# A two-helix minibinder against the aromatic face of SirA

A phenylalanine on one of SirA's helices meets both helices of the starting binder, within a site of aromatic rings bordered by charged side chains. SirA is the Bacillus sporulation inhibitor of replication protein. All structures and binding effects here are model predictions, and experiments might show otherwise.

Target: MRIYQIHLIVDEFASHFFGRERVIFHLFKEFEESFGEFKQTLEKQIRFITKPIQKLKINHDLVHSLQNNQYFYKNDGVFYLDMNQQSFAQLEIQERSLVMTSWGNYEAETVFFEILRKMESTFLAIDRQRQRCAWLKPIKERKFV

Starting binder, 64 residues: SIGEVLEMEKEFLETFIEIVKMILNDKNLSEEEKREKIKRRFELLKIMLEVFERMLEKALEEEK

Here is the predicted structure of the unmutated complex.
């Protein structure tokens, strides 16, 4: 079982984090591991560098992209891809993040990732289980002279 | 605008200071844990200072 937390990074900031995504990863890790006032203050920094999810837009674009996919179904607001018990993924839309859970081979989750990276250029996926993070769409580093 | 960038920078720096104070005052953290947590805070701060500098440069150009 794989679990991804997907955040949307503020456009103006995202290029400055390219190659340094572990800084964002550690901020989220500290937030999840903390409590009380410290957690609330870390949340201020997370809210500073991330954008809320446009839930209606993301929902509409997912449905539009998946409407002809025989493996797709939606139940109680959650999007599912079930590929004959060989690959499974579910995607939940939250206020400030998306949560993907997947099982089996990577085909189902790849379908979701491919759709998402076309919607927004600054989605960052965090895999806490494997201590990894990656942009869904590569952000080109701009040279400054 | 310049004013908007400066207000964003102020908000971020105030939160940074608040976090560092909490780390330093946490009696349940060892000196090594405090040092590591503060290092993490500065890693983020360094990147955000680059962001604010870039945003101020753009705001100055647009004001001309």
């Amino acid at each position: 079982m794989r679990i991804y937390q997907i955040h949307l990074i503020v456009d103006e900031f995202a290029s400055h984090f390219f190659g340094r995504e572990r800084v964002i990863f550690h901020l989220f890790k500290e937030f999840e591991e903390s409590f009380g006032e410290f957690k609330q203050t870390l949340e201020k920094q997370i809210r500073f560098i991330t954008k809320p999810i446009q839930k209606l837009k993301i929902n509409h674009d997912l449905v539009h992209s998946l409407q002809n996919n025989q493996y797709f179904y939606k139940n109680d607001g959650v999007f599912y891809l079930d590929m004959n018990q060989q690959s499974f993924a579910q995607l939940e839309i939250q206020e400030r993040s998306l949560v993907m859970t997947s099982w089996g081979n990577y085909e189902a989750e790849t379908v979701f990732f491919e759709i998402l990276r076309k919607m927004e250029s600054t989605f960052l996926a965090i895999d806490r289980q494997r201590q990894r993070c990656a942009w869904l769409k590569p952000i080109k580093e701009r040279k400054f002279v | 605008s310049i004013g908007e960038v400066l207000e964003m920078e102020k908000e971020f720096l105030e939160t940074f200071i608040e976090i560092v104070k909490m780390i330093l005052n946490d009696k349940n953290l060892s000196e090594e844990e405090k040092r590591e947590k503060i290092k993490r805070r500065f890693e983020l701060l360094k990147i955000m200072l680059e962001v604010f500098e870039r945003m101020l440069e753009k705001a100055l150009e647009e004001e001309k």

That phenylalanine is the target's F48. Below, edited residues belong to the binder and the residues they touch belong to the target; others are labelled. Each variant is compared with the parent, the best design so far.

## The middle of the interface

I19A/M48V edits both helices. I19 rests against F38, T41, L42 and Q45, and M48 against F13, F17 and F48. The pair is predicted to strengthen binding and becomes the parent. A19 only grazes F38 and T41, while V48 keeps F13. Smaller side chains may let the helices settle better, since binder L44 now reaches target L27.

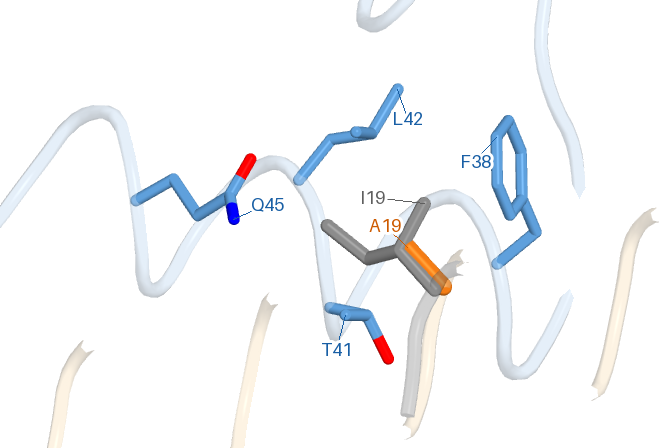
I19A near target F38, T41, L42 and Q45, with the old side chain gray, the new one orange and target residues blue. In every panel, a dashed line is a polar contact in that particular model; a bond that most other predictions lack is treated as absent in the text.

In E18W/R40S/R41Y/K58N, E18 starts out paired with K44, R40 against H26 and E30, R41 paired with E30, and K58 brushing E12. The modelled interaction gets much weaker. W18 lies on T41 and Y41 on L42 and Q45, but S40 hardly reaches H26 and N58 touches nothing steadily. The new rings perhaps fail to repay the lost arginine contacts.

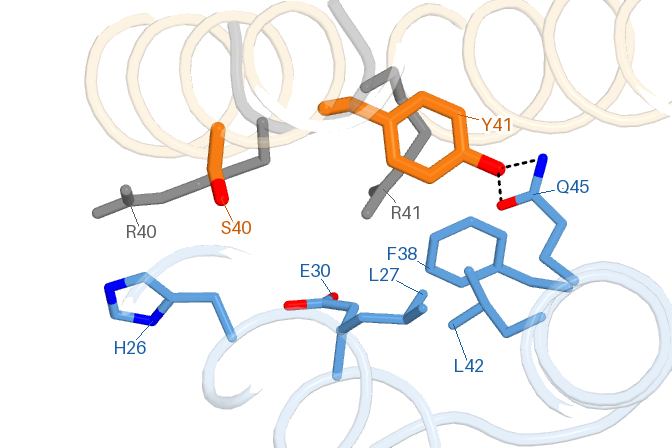
R41Y and R40S near target H26, E30, L42 and Q45.

F12I/L44N replaces helix 1's F12, on Q45 and F48, and helix 2's L44, on F17, V23 and L27. It comes out far behind in the prediction. I12 retains only F48 and N44 only V23. A polar amide probably suits this hydrophobic patch poorly, though the lost ring may also matter.

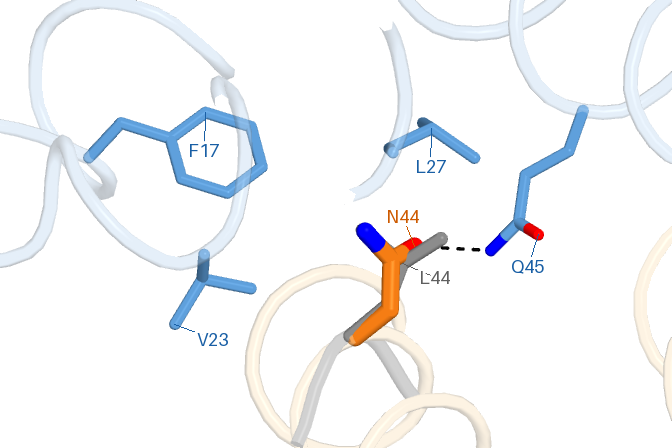
L44N near target F17, V23 and L27.

## The histidine edge and the central phenylalanine

E50S/V51L alters E50, salt-bridged to R20, and V51, which touches E12, F13 and H16. The change is computed to be unfavorable. S50 trades the bridge for a hydrogen bond to H16. L51 finds no new partners, so its bulk may simply crowd the site.

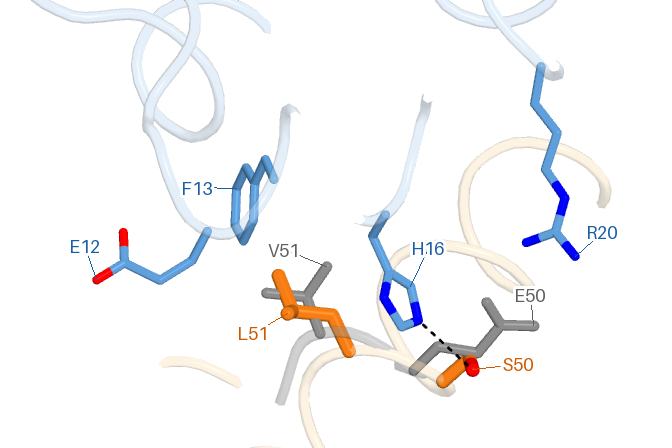
V51L and E50S near target F13, H16 and R20.

T15Y/M22L/R41Q/V51A changes T15, on K44 and Q45; M22, on E37 and F38; R41, paired with E30; and V51, beside F13 and H16. The modelled interface improves, and this becomes the parent. Y15 reaches F48, L22 keeps the methionine's partners, Q41 hydrogen-bonds to Q45, and A51 stays on F13 and H16. Binder K37 takes over target E30. Added aromatic packing is a plausible reason, but no edit is isolated.

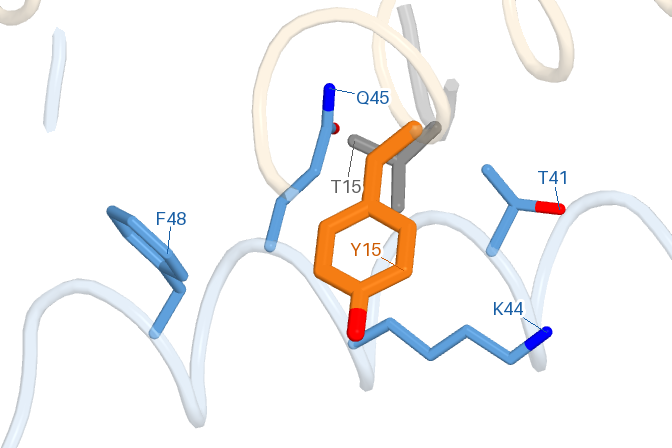
T15Y near target K44, Q45 and F48.

F16T/V48Q replaces F16, which skims Q45, and V48, which sits on F13. Predicted binding is essentially unchanged. T16 remains marginal, and Q48 touches F13 and F17, suggesting some room for polarity here.

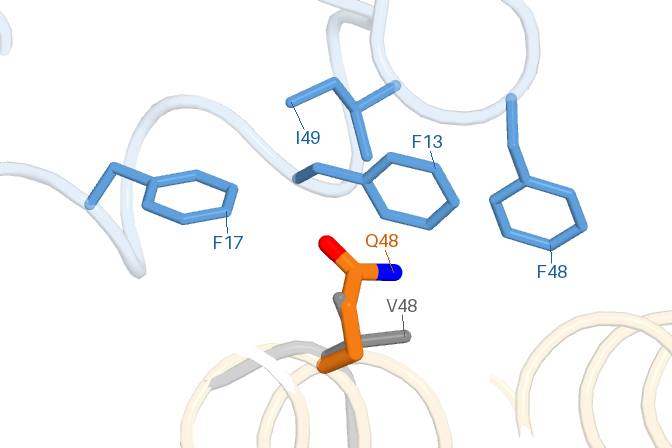
V48Q near target F13, F17 and F48.

Y15F/A19M/E50F/A51S edits Y15, on K44 and F48; A19, grazing F38 and T41; E50, paired with R20; and A51, on F13 and H16. It is predicted to weaken binding. F15 keeps its partners, M19 fills in against F38, T41 and L42, F50 moves to H16, and S51 hydrogen-bonds to H16. Enlarging positions 19 and 51 may undo a close fit.

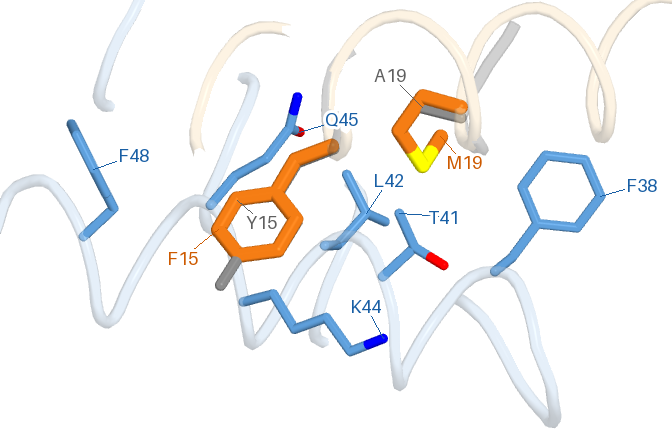
Y15F and A19M near target F38, T41, K44 and F48.

## Helix 2 and the charged rim

In E11H/L22F/K37F/I47L, the outgoing E11 touches F48, L22 touches E37 and F38, K37 pairs with E30, and I47 spans H16, F17, R20 and V23. The modelled interface deteriorates sharply. H11 nearly leaves F48, F22 gains no partners, F37 meets E30 without a charge, and L47 loses H16. These losses may add up.

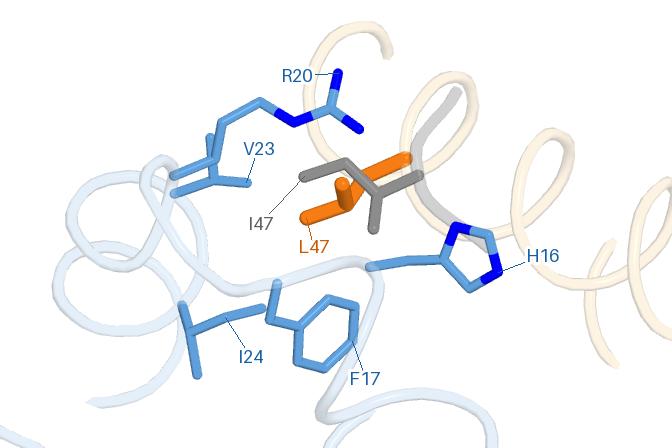
I47L near target H16, F17, R20 and V23.

E18R/F52V replaces E18, which engages T41 and K44, and F52, which lies on F48. It comes out level in the prediction. R18 puts a positive charge near K44 and V52 has no lasting contact, so neither original interaction appears essential.

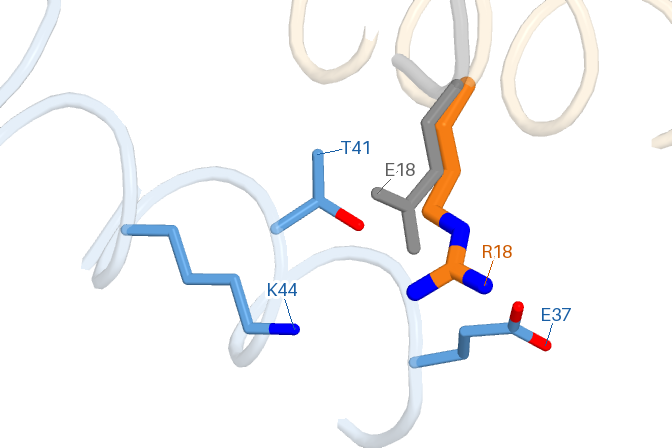
E18R near target E37, T41 and K44.

I47V/F52L shortens I47, in the H16, F17, R20 and V23 patch, and removes the F52 ring from F48. The modelled interaction holds steady. V47 gives up only V23, and L52 shifts to F13, perhaps compensating.

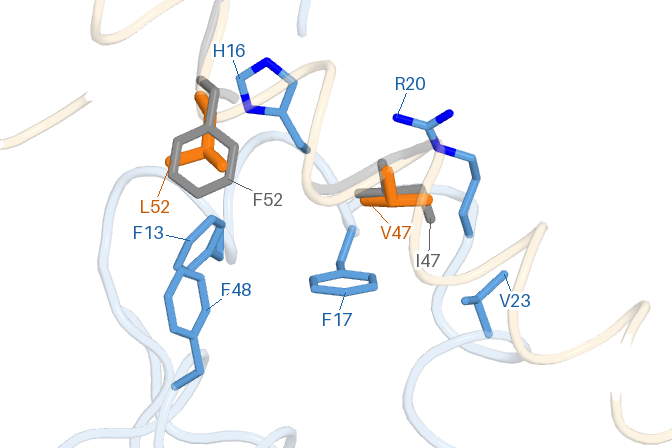
I47V and F52L near target F13, V23 and F48.

E33Q/I47V combines the same shortening of I47 with an edit to E33, which has no stable partner. The computed effect is negligible. Q33 also stays clear and V47 again drops V23, so that contact seems dispensable.

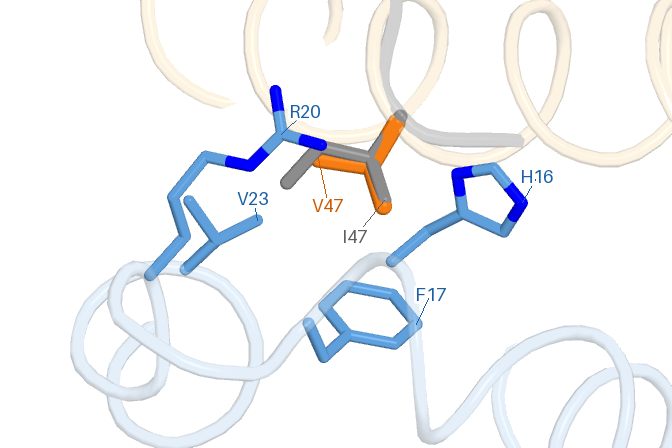
I47V near target H16, F17, R20 and V23.

## The flanks of the aromatic face

M8Y/E11F/E43W/A51N changes M8 and E11, both on F48; E43, on V23; and A51, on F13 and H16. It is computed to be strongly unfavorable. Y8 and W43 keep the old partners, F11 disengages, and N51 adds a hydrogen bond to H16. Binder Y15 and M55 lose their contacts, with target F48 and with target E12 and F13 respectively, suggesting that added bulk disturbs the fit.

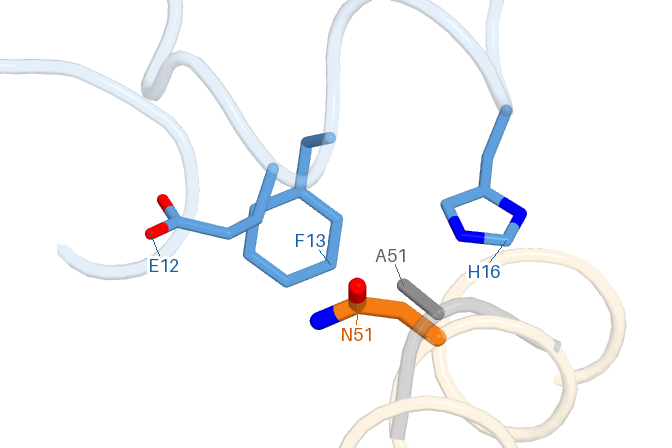
A51N near target E12, F13 and H16.

L22E/R40Y/Q41F/E43L edits L22, on E37 and F38; R40, hydrogen-bonded to H26; Q41, hydrogen-bonded to Q45; and E43, on V23. It is predicted to weaken binding greatly. Y40 and L43 keep their partners, and F41 spreads across L27, E30, F38, L42 and Q45 without the hydrogen bond. E22 brings a negative charge near E37, so repulsion may contribute.

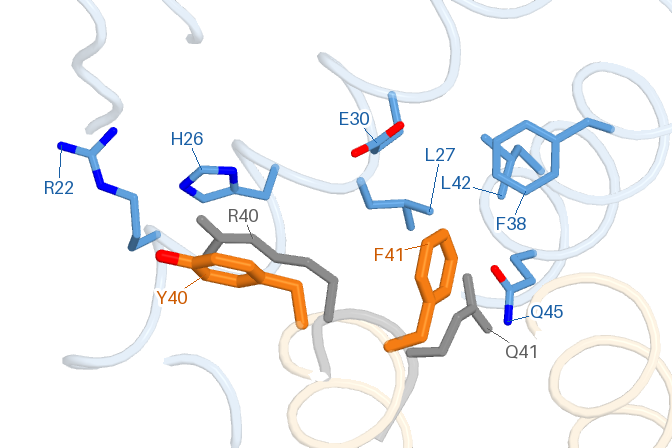
Q41F and R40Y near target H26, L27, F38 and Q45.

Y15Q/A19S/K37R/M55H replaces Y15, on K44 and F48; A19, grazing F38, T41 and Q45; K37, paired with E30; and M55, on E12 and F13. The variant comes out behind in the prediction. S19 still only grazes, and R37 turns to F38 while binder R40 picks up target E30. Q15 loses F48 and H55 loses F13, and this thinner cover of the rings is a likely cost.

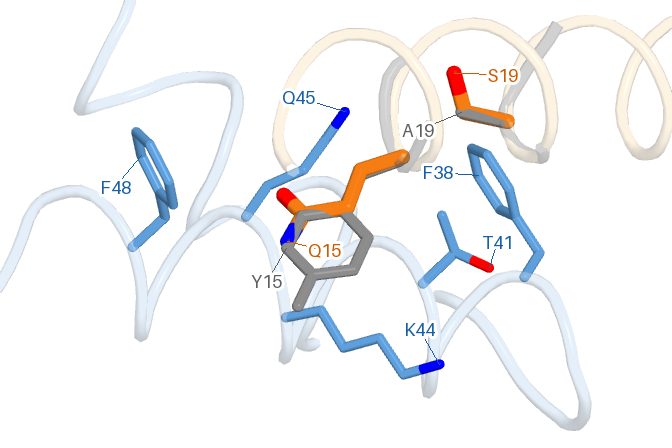
Y15Q and A19S near target T41, K44, Q45 and F48.

M8W/A19L/I23M/M55W changes M8, on F48; A19, just reaching F38; I23, on F38; and M55, on E12 and F13. The modelled interaction gets weaker. W8, M23 and W55 keep their partners, while L19 presses on F38, T41, L42 and Q45. Binder Y15 slips off target F48, as though bulk displaces helix 1.

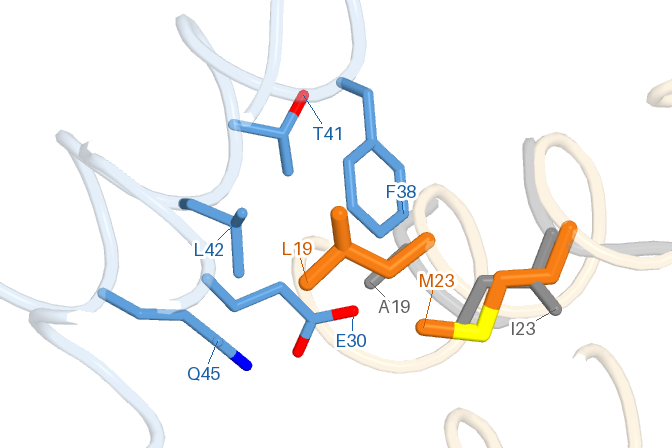
A19L and I23M near target F38, T41, L42 and Q45.

## The far end of helix 2

E50S/F52I replaces E50, paired with R20, and F52, on F48. The modelled interface is about as good as the parent's. S50 barely reaches H16, and I52 brushes F13 and F48. Since losing the bridge is tolerated here, V51L looks the likelier cause of the E50S/V51L result, although the parents differ.

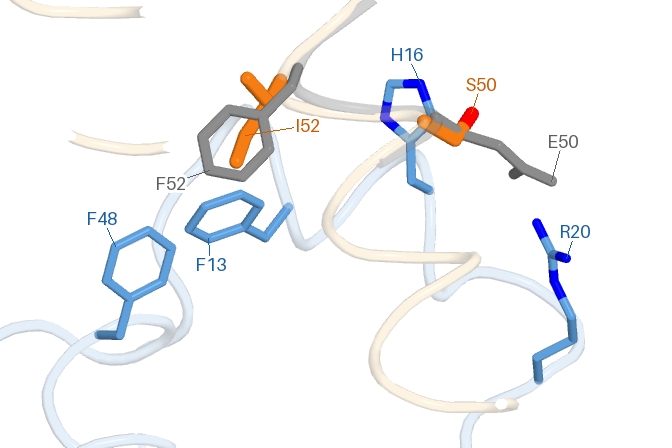
F52I and E50S near target F13, H16, R20 and F48.

E18Q/I47V/R54Y/K58D edits E18, on T41 and K44; I47, in its patch by F17; R54, skimming H16; and the unengaged K58. Predicted binding hardly moves. Q18 hydrogen-bonds to E37, V47 loses V23, and Y54 reaches H16, R142 and K143. D58 pairs with R142 but sits near acidic E12, so gains and losses may cancel.

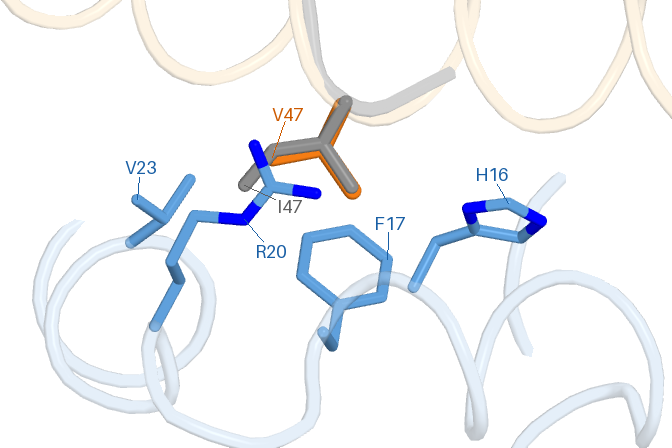
I47V beside target H16, F17, R20 and V23.

## What SirA wants from a binder

The best design carries T15Y/I19A/M22L/R41Q/M48V/V51A. It comes out far ahead of the start in the prediction, with a confidently modelled interface.

Final binder: SIGEVLEMEKEFLEYFIEAVKLILNDKNLSEEEKREKIKRQFELLKIVLEAFERMLEKALEEEK

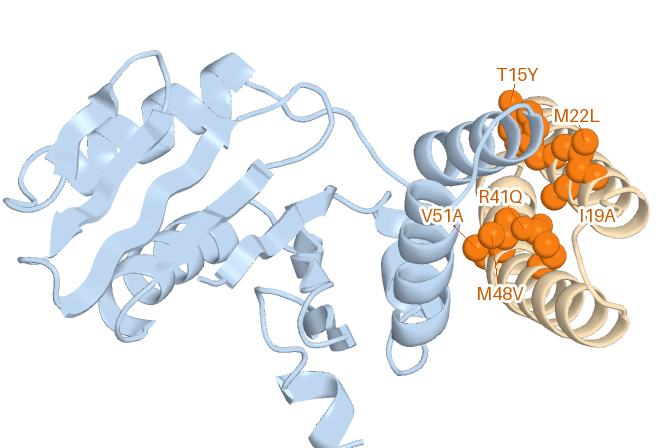
The final complex, with the target pale blue, the binder pale orange and side chains that differ from the start as orange spheres.

The predictions favor hydrophobic cover for the target's rings, with the caution that edits were tried in groups. Binder F12 and Y15 cover target F48, binder L44 fills the target's F17, V23 and L27 patch, and binder M55 lies on target F13. Binder position 47 takes isoleucine or valine, while 19 and 51 do best as alanine.

At the rim, the favored arrangement puts binder L22 on target F38, with binder K37, R40 and Q41 facing target E30, H26 and Q45 respectively. Binder positions 18, 48, 50 and 52 tolerate some change.

The predictions argue against enlarging binder positions 19 or 51, making 44 polar, placing an acid at 22, or putting aromatic rings at 37, 40 or 41. On this face, extra contact alone does not ensure stronger predicted binding.